# Designing a nanobody against a PemK/MazF family toxin

The target is a bacterial type II toxin-antitoxin system toxin of the PemK/MazF family.

Target sequence: MQRGEIWWYEHPRAGRRPFLILTRNEALPVLIQVLAVPATRTIRGIPTEVALGRADGMPSSCCLTLDNLATIRSALCTTRITQLSPRRMQEVCAALVVATACSIA

Starting nanobody, numbered sequentially along the chain: QVQLQESGGGLVQPGGSLRLSCTASESIFDFDSMGWYRQISGKERELVARIGGWDDRTDYSDSVKGRFTITRDNTKNTVYLQMNSLKRGDTAVYYCNAEIESYGVYRSIWGQGTQVTVSS

In silico complex, binder last:
Amino acid sequence: MQRGEIWWYEHPRAGRRPFLILTRNEALPVLIQVLAVPATRTIRGIPTEVALGRADGMPSSCCLTLDNLATIRSALCTTRITQLSPRRMQEVCAALVVATACSIA
Amino acid sequence: QVQLQESGGGLVQPGGSLRLSCTASESIFDFDSMGWYRQISGKERELVARIGGWDDRTDYSDSVKGRFTITRDNTKNTVYLQMNSLKRGDTAVYYCNAEIESYGVYRSIWGQGTQVTVSS
């Protein structure tokens, strides 16, 4: 598991959903819960969404929704789907800045 | 709010078949799962069948495996339970269920239930 990978997250009763891993690589081996964002197929076209598709390695058209930043149990991430390019990760970080209103000023 | 409407229950003889339908009041395309549970009189609600929203993986209880089939039609926002080779022990109220992730929170949504009675 590395930052920028998208994994199937297996909820005990609810099936599985893709999540992008955001936690920094140095912390991933030691954390039980990690920072991640879900994919959704409900696309609203807002600045906190990053559209993904088959060109990114996703099984279908979807988007990441940075407003839904959460902590998830890494042990429930069962299968790696893909890894986003550095360019796509820059888009993710830009959307995260919008979602959190965090800036370095 | 999401609402689930079941239909297709009724009276049937042992060995017979029924098809249950469950239609959601909105798109099911982004639901995490949909499925069927049943409550046999005097017992707790138990899983019958479940189908994943992001994939077509299915789970069946051992008591119905090989006899029941769950399918999903996203264009009609409907899941179906085809029940074949029905036994008297399948008599129960069957409930449709959906599991939905929204803003980091998972919610269970339930239908009103439909009665299935297997009797000669």
């Amino acid at each position: 598991m590395q930052r920028g990978e998208i994994w199937w997250y297996e909820h005990p009763r609810a099936g599985r959903r893709p999540f992008l891993i955001l936690t920094r690589n140095e912390a991933l081996p030691v954390l039980i819960q990690v920072l991640a964002v879900p994919a959704t197929r409900t696309i609203r076209g807002i600045p906190t969404e990053v559209a993904l598709g088959r060109a990114d390695g996703m099984p279908s058209s979807c988007c990441l929704t940075l407003d839904n930043l959460a902590t998830i149990r890494s042990a429930l991430c069962t299968t790696r789907i893909t890894q986003l390019s550095p360019r796509r990760m820059q888009e993710v970080c830009a959307a995260l800045v919008v979602a959190t209103a965090c800036s370095i000023a | 709010q999401v609402q689930l409407q079941e239909s297709g229950g009724g009276l049937v003889q042992p060995g017979g078949s029924l098809r249950l339908s469950c239609t959601a009041s909105e798109s099911i395309f982004d639901f995490d799962s949909m499925g069927w549970y049943r409550q046999i009189s005097g017992k707790e609600r138990e899983l019958v069948a479940r189908i994943g929203g992001w994939d077509d993986r299915t789970d069946y209880s051992d008591s119905v495996k090989g006899r029941f089939t769950i399918t999903r039609d996203n264009t009609k926002n409907t899941v179906y339970l085809q029940m074949n080779s029905l036994k008297r022990g399948d008599t129960a109220v069957y409930y449709c269920n959906a599991e939905i992730e929204s803003y980091g929170v998972y919610r269970s949504i339930w239908g009103q239930g439909t009665q299935v009675t297997v009797s000669s």

All structures and binding outcomes here are computational predictions, not measurements.

## 1. What do larger side chains do in CDR1 and CDR2?

Swapping F to Y at position 29, F to W at 31 and G to D at 53 greatly reduces predicted binding. The binder's D53 gains a salt bridge with target R41, but Y29 loses the backbone hydrogen bond to that arginine. W31 only grazes target R17. No single swap can be blamed.

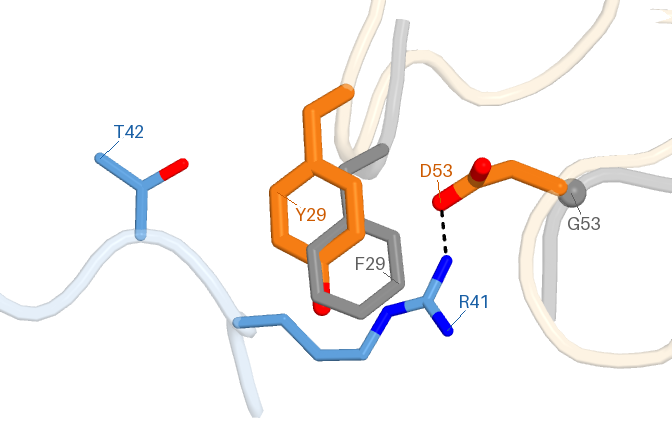
F to Y at 29 and G to D at 53 near target R41 and T42, with old side chains gray, new ones orange and target residues blue. Each close-up shows one of several predicted models, with close polar atoms joined by dashes; some don't hold up in repeat predictions, and the text doesn't count them.

## 2. Can histidine replace an aspartate in CDR1?

With D to H at position 32, the candidate is far inferior by the score. Histidine rests against target A14 and R17 but gives up the salt bridge to R17, and binder F29 loses contact with target R41. The lost charge pairing is a plausible cause.

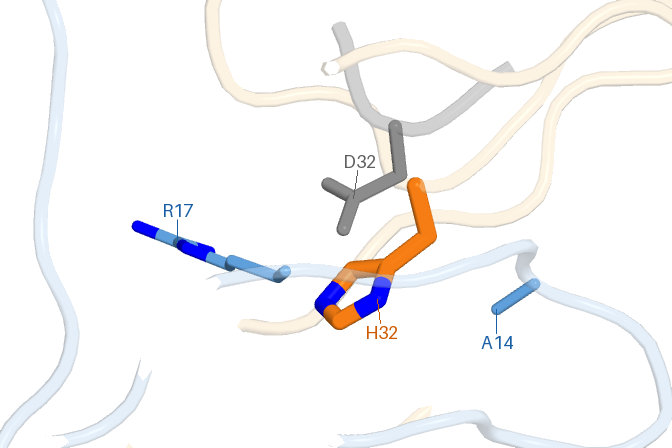
D to H at 32 beside target A14 and R17.

## 3. How does a ring fare at position 99?

E to Y at position 99, in CDR3, is predicted to boost binding. Glutamate touches only target A14, while tyrosine also reaches R13, probably by offering a broader surface. Binder S33 gains a hydrogen bond to the target's A14 backbone. This candidate becomes the parent.

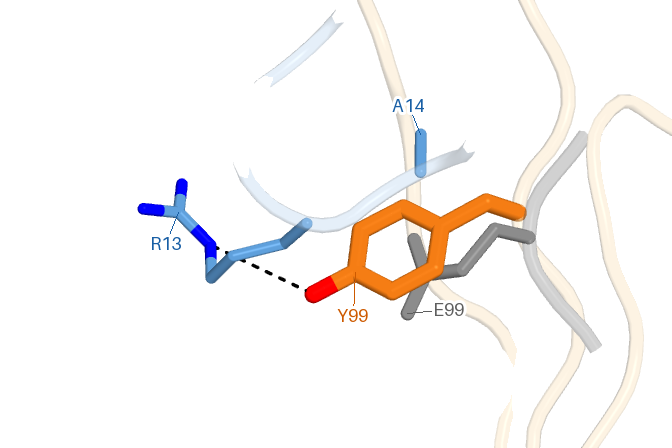
E to Y at 99 beside target R13 and A14.

## 4. What follows from replacing two glycines and a tyrosine?

The candidate with G to I at position 53, G to Q at 104 and Y to D at 106 comes out far behind in the prediction. The binder's Y106 lay against target Y9, H11 and A14; neither D106 nor Q104 holds a lasting contact. The binder shifts, and its D30 loses a salt bridge to target R17.

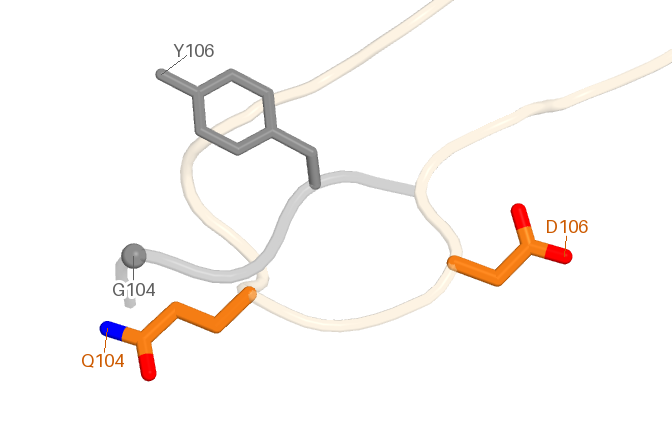
Y to D at 106 and G to Q at 104, with the old binder overlaid on the new pose.

## 5. What about trimming two aromatic residues?

After F to L at position 29 and Y to F at 103, predicted binding is improved. The binder's L29 keeps its backbone bond to target R41, and F103 stays against target N68 while leaving D67. New hydrogen bonds join binder D30 to target T42 and binder G104 to target Y9, which may explain the gain. Both swaps enter the parent.

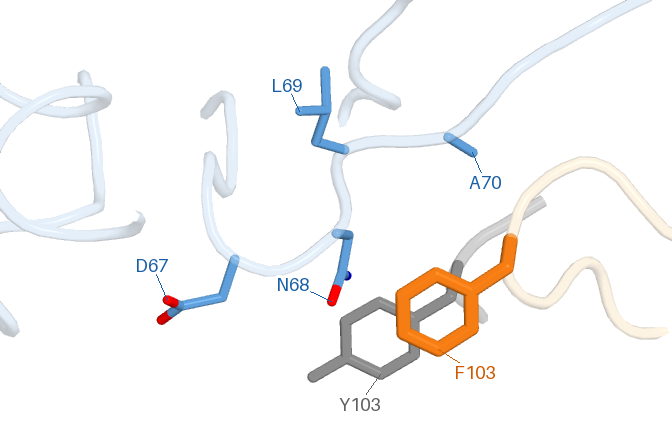
Y to F at 103 near target D67, N68, L69 and A70.

## 6. Does arginine suit position 33?

S to R at position 33, in CDR1, is predicted to diminish binding sharply. Serine hydrogen-bonds to the target's A14 backbone; arginine bonds to the R13 backbone instead and lies against A14 and G15. Binder R50 loses its contact with target R13, but the contacts hardly explain so large a drop.

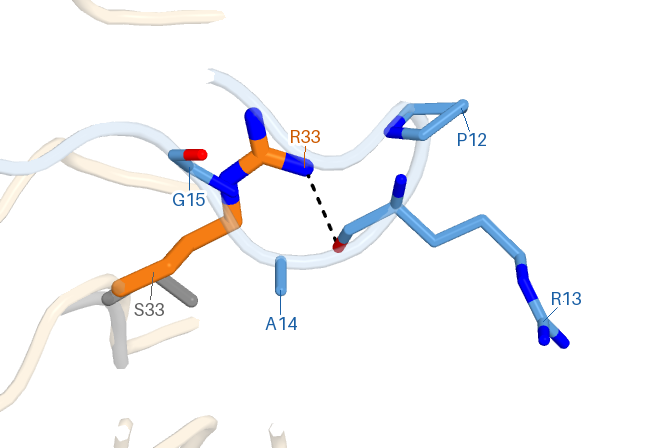
S to R at 33 beside target P12, R13, A14 and G15.

## 7. What does reversing a CDR2 charge do?

R to D at position 57 leaves predicted binding about the same. The arginine pairs with target E10 but also sits near the like-charged R16, and aspartate engages neither. The lost attraction and lost repulsion may cancel. The parent keeps R57.

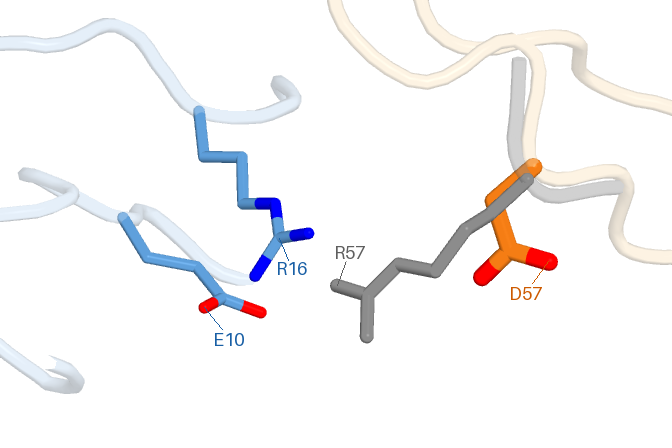
R to D at 57 near target E10 and R16.

## 8. How do three aliphatic replacements compare?

With L to I at position 29, S to A at 33 and F to M at 103, the candidate is inferior by the score. The binder's I29 still holds target R41, but A33 lacks the hydroxyl to bond with target A14. M103 leaves target N68 and merely brushes L69 and A70. Either loss could matter.

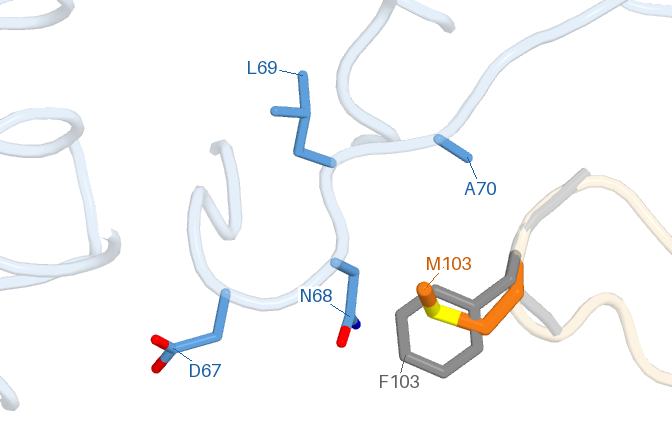
F to M at 103 near target D67, N68, L69 and A70.

## 9. What happens when the aromatics are redistributed?

Swapping D to F at position 32, W to F at 54 and Y to N at 106 reduces predicted binding. The binder's F54 retains tryptophan's contacts with target W8, R17, P18, A39, T40, R41 and C62. However, the pose moves, binder positions 30 and 32 lose their salt bridges to target R17, and N106 only skims target H11.

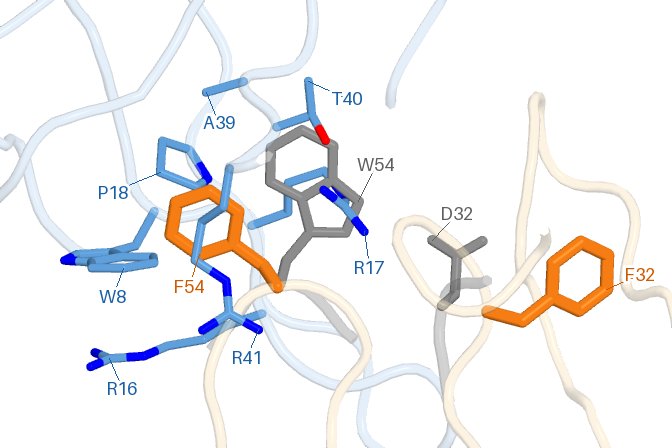
W to F at 54 and D to F at 32, overlaid on the new pose near target W8, R16, R17, P18, A39, T40 and R41.

## 10. How do arginine in CDR2 and proline in CDR3 fare?

G to R at position 53 with E to P at 101 comes out far behind in the prediction, with no reliable placement of the binder. In the parent, G53 bonds to target R41, while E101 pairs with target R17 and touches F19. Charge repulsion at 53 or a lost salt bridge at 101 could be responsible.

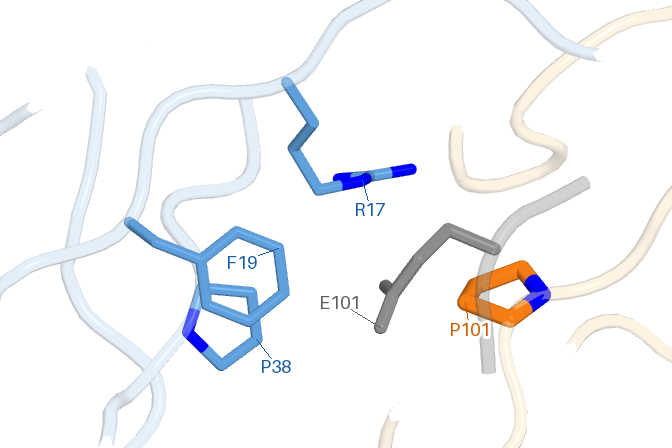
E to P at 101 near target R17, F19 and P38.

## 11. Does acid length matter at position 30?

With D to E at position 30, predicted binding is essentially unchanged. Glutamate preserves the salt bridge to target R17 and the contacts along T40, R41 and T42, so either acid seems to fit. The parent keeps D30.

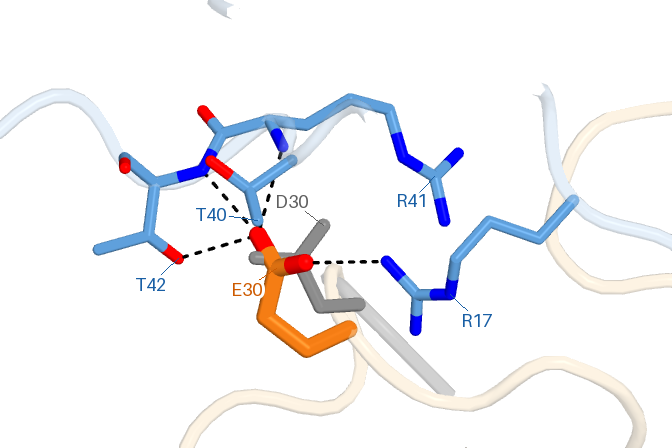
D to E at 30 beside target R17, T40, R41 and T42.

## 12. What if two starting residues return?

Restoring L to F at position 29 and Y to E at 99 is predicted to diminish binding. The binder's E99 no longer reaches target R13, consistent with candidate 3. F29 adds packing against target R41, but the hydrogen bonds from binder D30 to target T42 and binder G104 to target Y9 disappear.

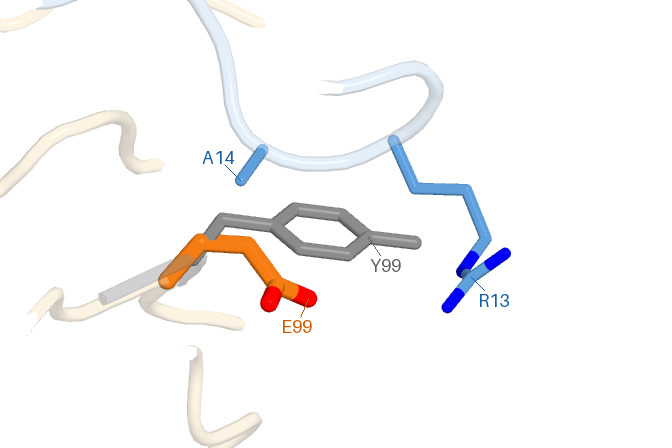
Y to E at 99 beside target R13 and A14.

## 13. Can glutamine serve in two places?

The candidate with D to Q at position 32 and Y to Q at 99 is inferior by the score. The binder's Q32 lies along target G15, R16 and R17 but, being neutral, forms no salt bridge. Q99 keeps target A14 and loses R13. Both changes probably contribute.

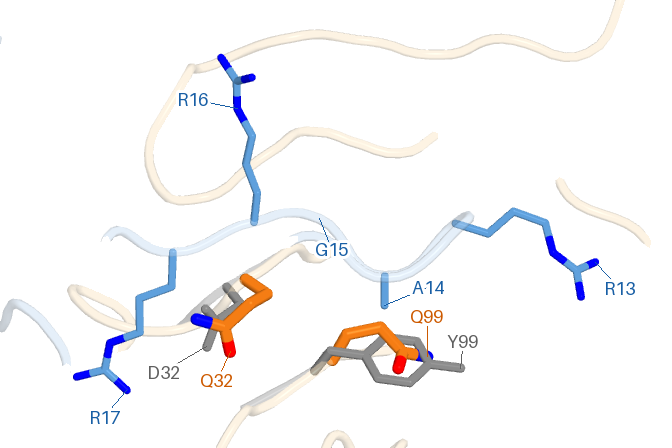
D to Q at 32 and Y to Q at 99 near target R13, A14, G15, R16 and R17.

## 14. What do nonpolar residues do here?

D to V at position 30, D to V at 32 and Y to P at 99 together reduce predicted binding. The binder's V30 loses aspartate's whole network with target R17 and T40 through T42. V32 trades its salt bridge for packing against target A14 through R16, and P99 misses target R13.

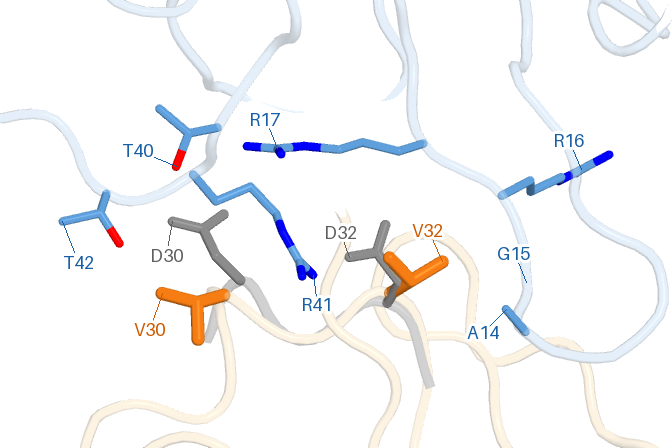
D to V at 30 and 32 near target A14 through R17 and T40 through T42.

## 15. How do serine and methionine compare with the parent's residues?

With D to S at position 30 and Y to M at 106, the candidate falls far behind in the prediction. The binder's S30 holds target T42 but lets go of R17, T40 and R41. M106 loses tyrosine's contacts with target Y9 and H11, so CDR1 and CDR3 both give up ground.

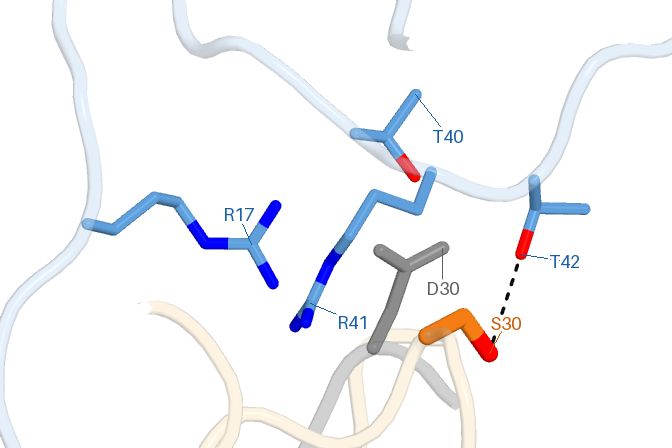
D to S at 30 near target R17, T40, R41 and T42.

## 16. Does the charge at position 50 matter?

R to Q at position 50, in CDR2, makes no real difference to predicted binding. Both residues touch target R13, and glutamine adds a hydrogen bond to its backbone without evident benefit. The parent keeps R50.

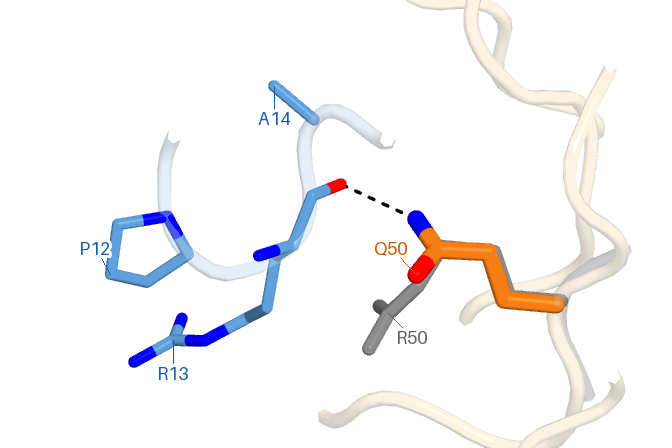
R to Q at 50 near target P12, R13 and A14.

## 17. What do two familiar swaps do alongside a tryptophan?

Combining D to E at position 30, S to R at 33 and Y to W at 106 is superior by the score. The binder's E30 loses the salt bridge to target R17 but hydrogen-bonds to R17, T40 and T42. R33 bonds to the target backbone at P12 and R13, and W106 spreads across target Y9, E10, H11 and A14.

Alone, E30 was neutral and R33 strongly unfavorable, so W106 or the combination may be responsible; W106 is never tested separately. All three swaps enter the parent.

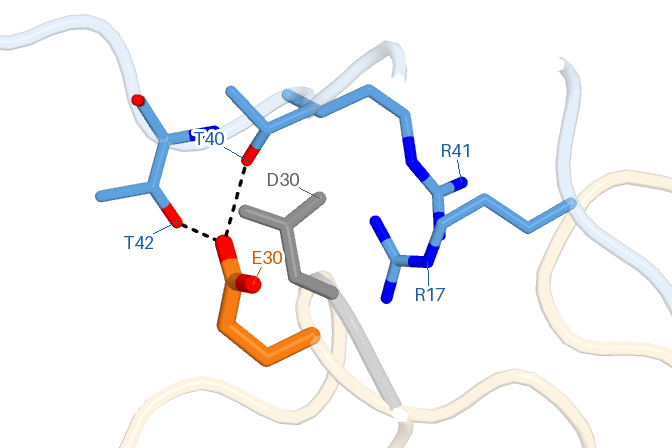
D to E at 30 beside target R17, T40, R41 and T42.

## 18. Is there room for a ring at position 104?

G to Y at position 104, in CDR3, greatly reduces predicted binding. Glycine's backbone bond to target Y9 vanishes, and tyrosine finds no stable contact. Binder D32 and R33 also slip from target G15. The loop may need glycine's small size or flexibility.

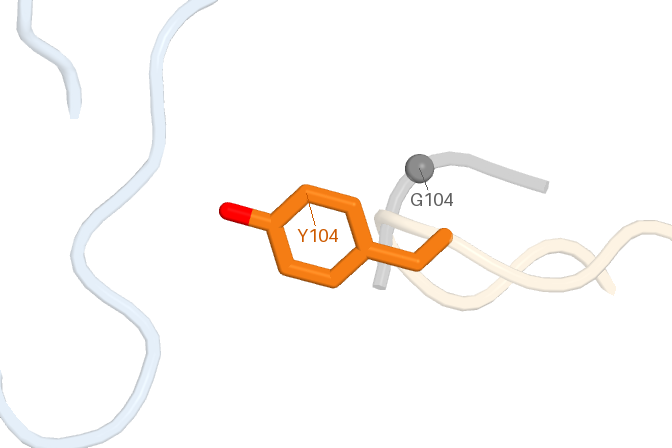
G to Y at 104, with the old binder overlaid on the new pose.

## 19. What about small polar residues at 32 and 99?

After D to N at position 32 and Y to T at 99, the candidate is far inferior by the score. Both new residues hydrogen-bond to the target's A14 backbone. Yet N32 replaces the salt bridge to target R17 with a hydrogen bond, and binder T99 and R33 both lose target R13. The new bonds apparently cannot compensate.

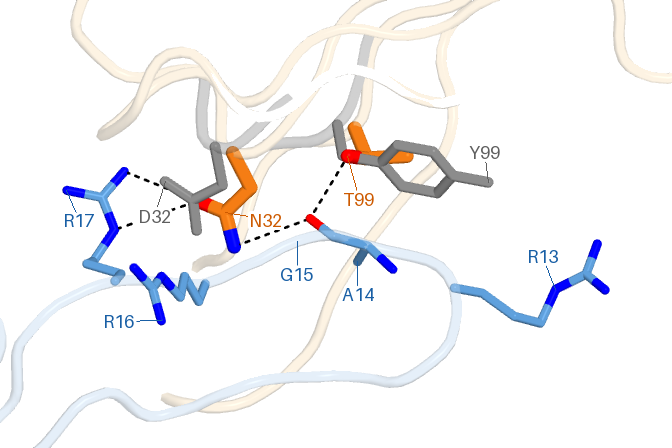
D to N at 32 and Y to T at 99 near target R13, A14, G15, R16 and R17.

## What does this target want from a binder?

Candidate 17 is the best overall, far ahead of the start in the prediction and with a confidently modelled interface. It carries L29, E30, R33, Y99, F103 and W106.

Final sequence: QVQLQESGGGLVQPGGSLRLSCTASESILEFDRMGWYRQISGKERELVARIGGWDDRTDYSDSVKGRFTITRDNTKNTVYLQMNSLKRGDTAVYYCNAYIESFGVWRSIWGQGTQVTVSS

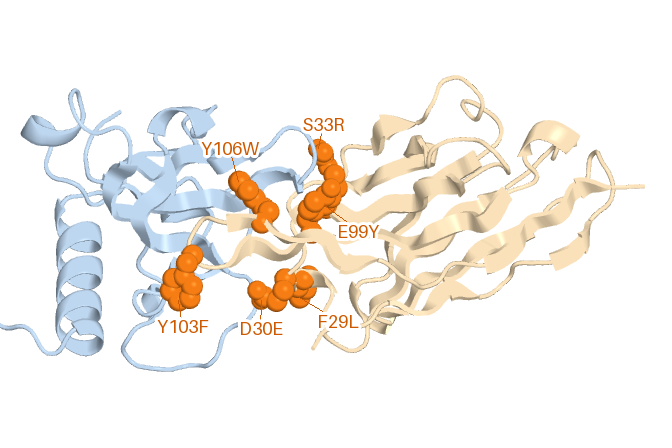
The final complex, with the target pale blue, the binder pale orange and changed side chains as orange spheres.

The predictions favor acids around target R17: the binder's D32 and E101 form salt bridges to it, while D or E at 30 links it to target T40 and T42. Binder D55 pairs with target R16, though it is never varied.

They also favor aromatic surfaces. The binder's Y99 covers target R13 and A14, W106 lies along target Y9 through H11, F103 meets target N68, and W54 fills the patch around target W8 and P18. Binder L29 and G53 hold target R41 through their backbones, as G104 does target Y9. Arginine at binder position 33 is favored only alongside E30 and W106, while positions 50 and 57 tolerate the swaps tried.

The predictions argue against removing the acids at binder positions 30, 32 and 101, losing the rings at 99 and 106, or enlarging the glycines at 53 and 104. Of these, only the effects at 32, 99 and 104 are isolated by single swaps.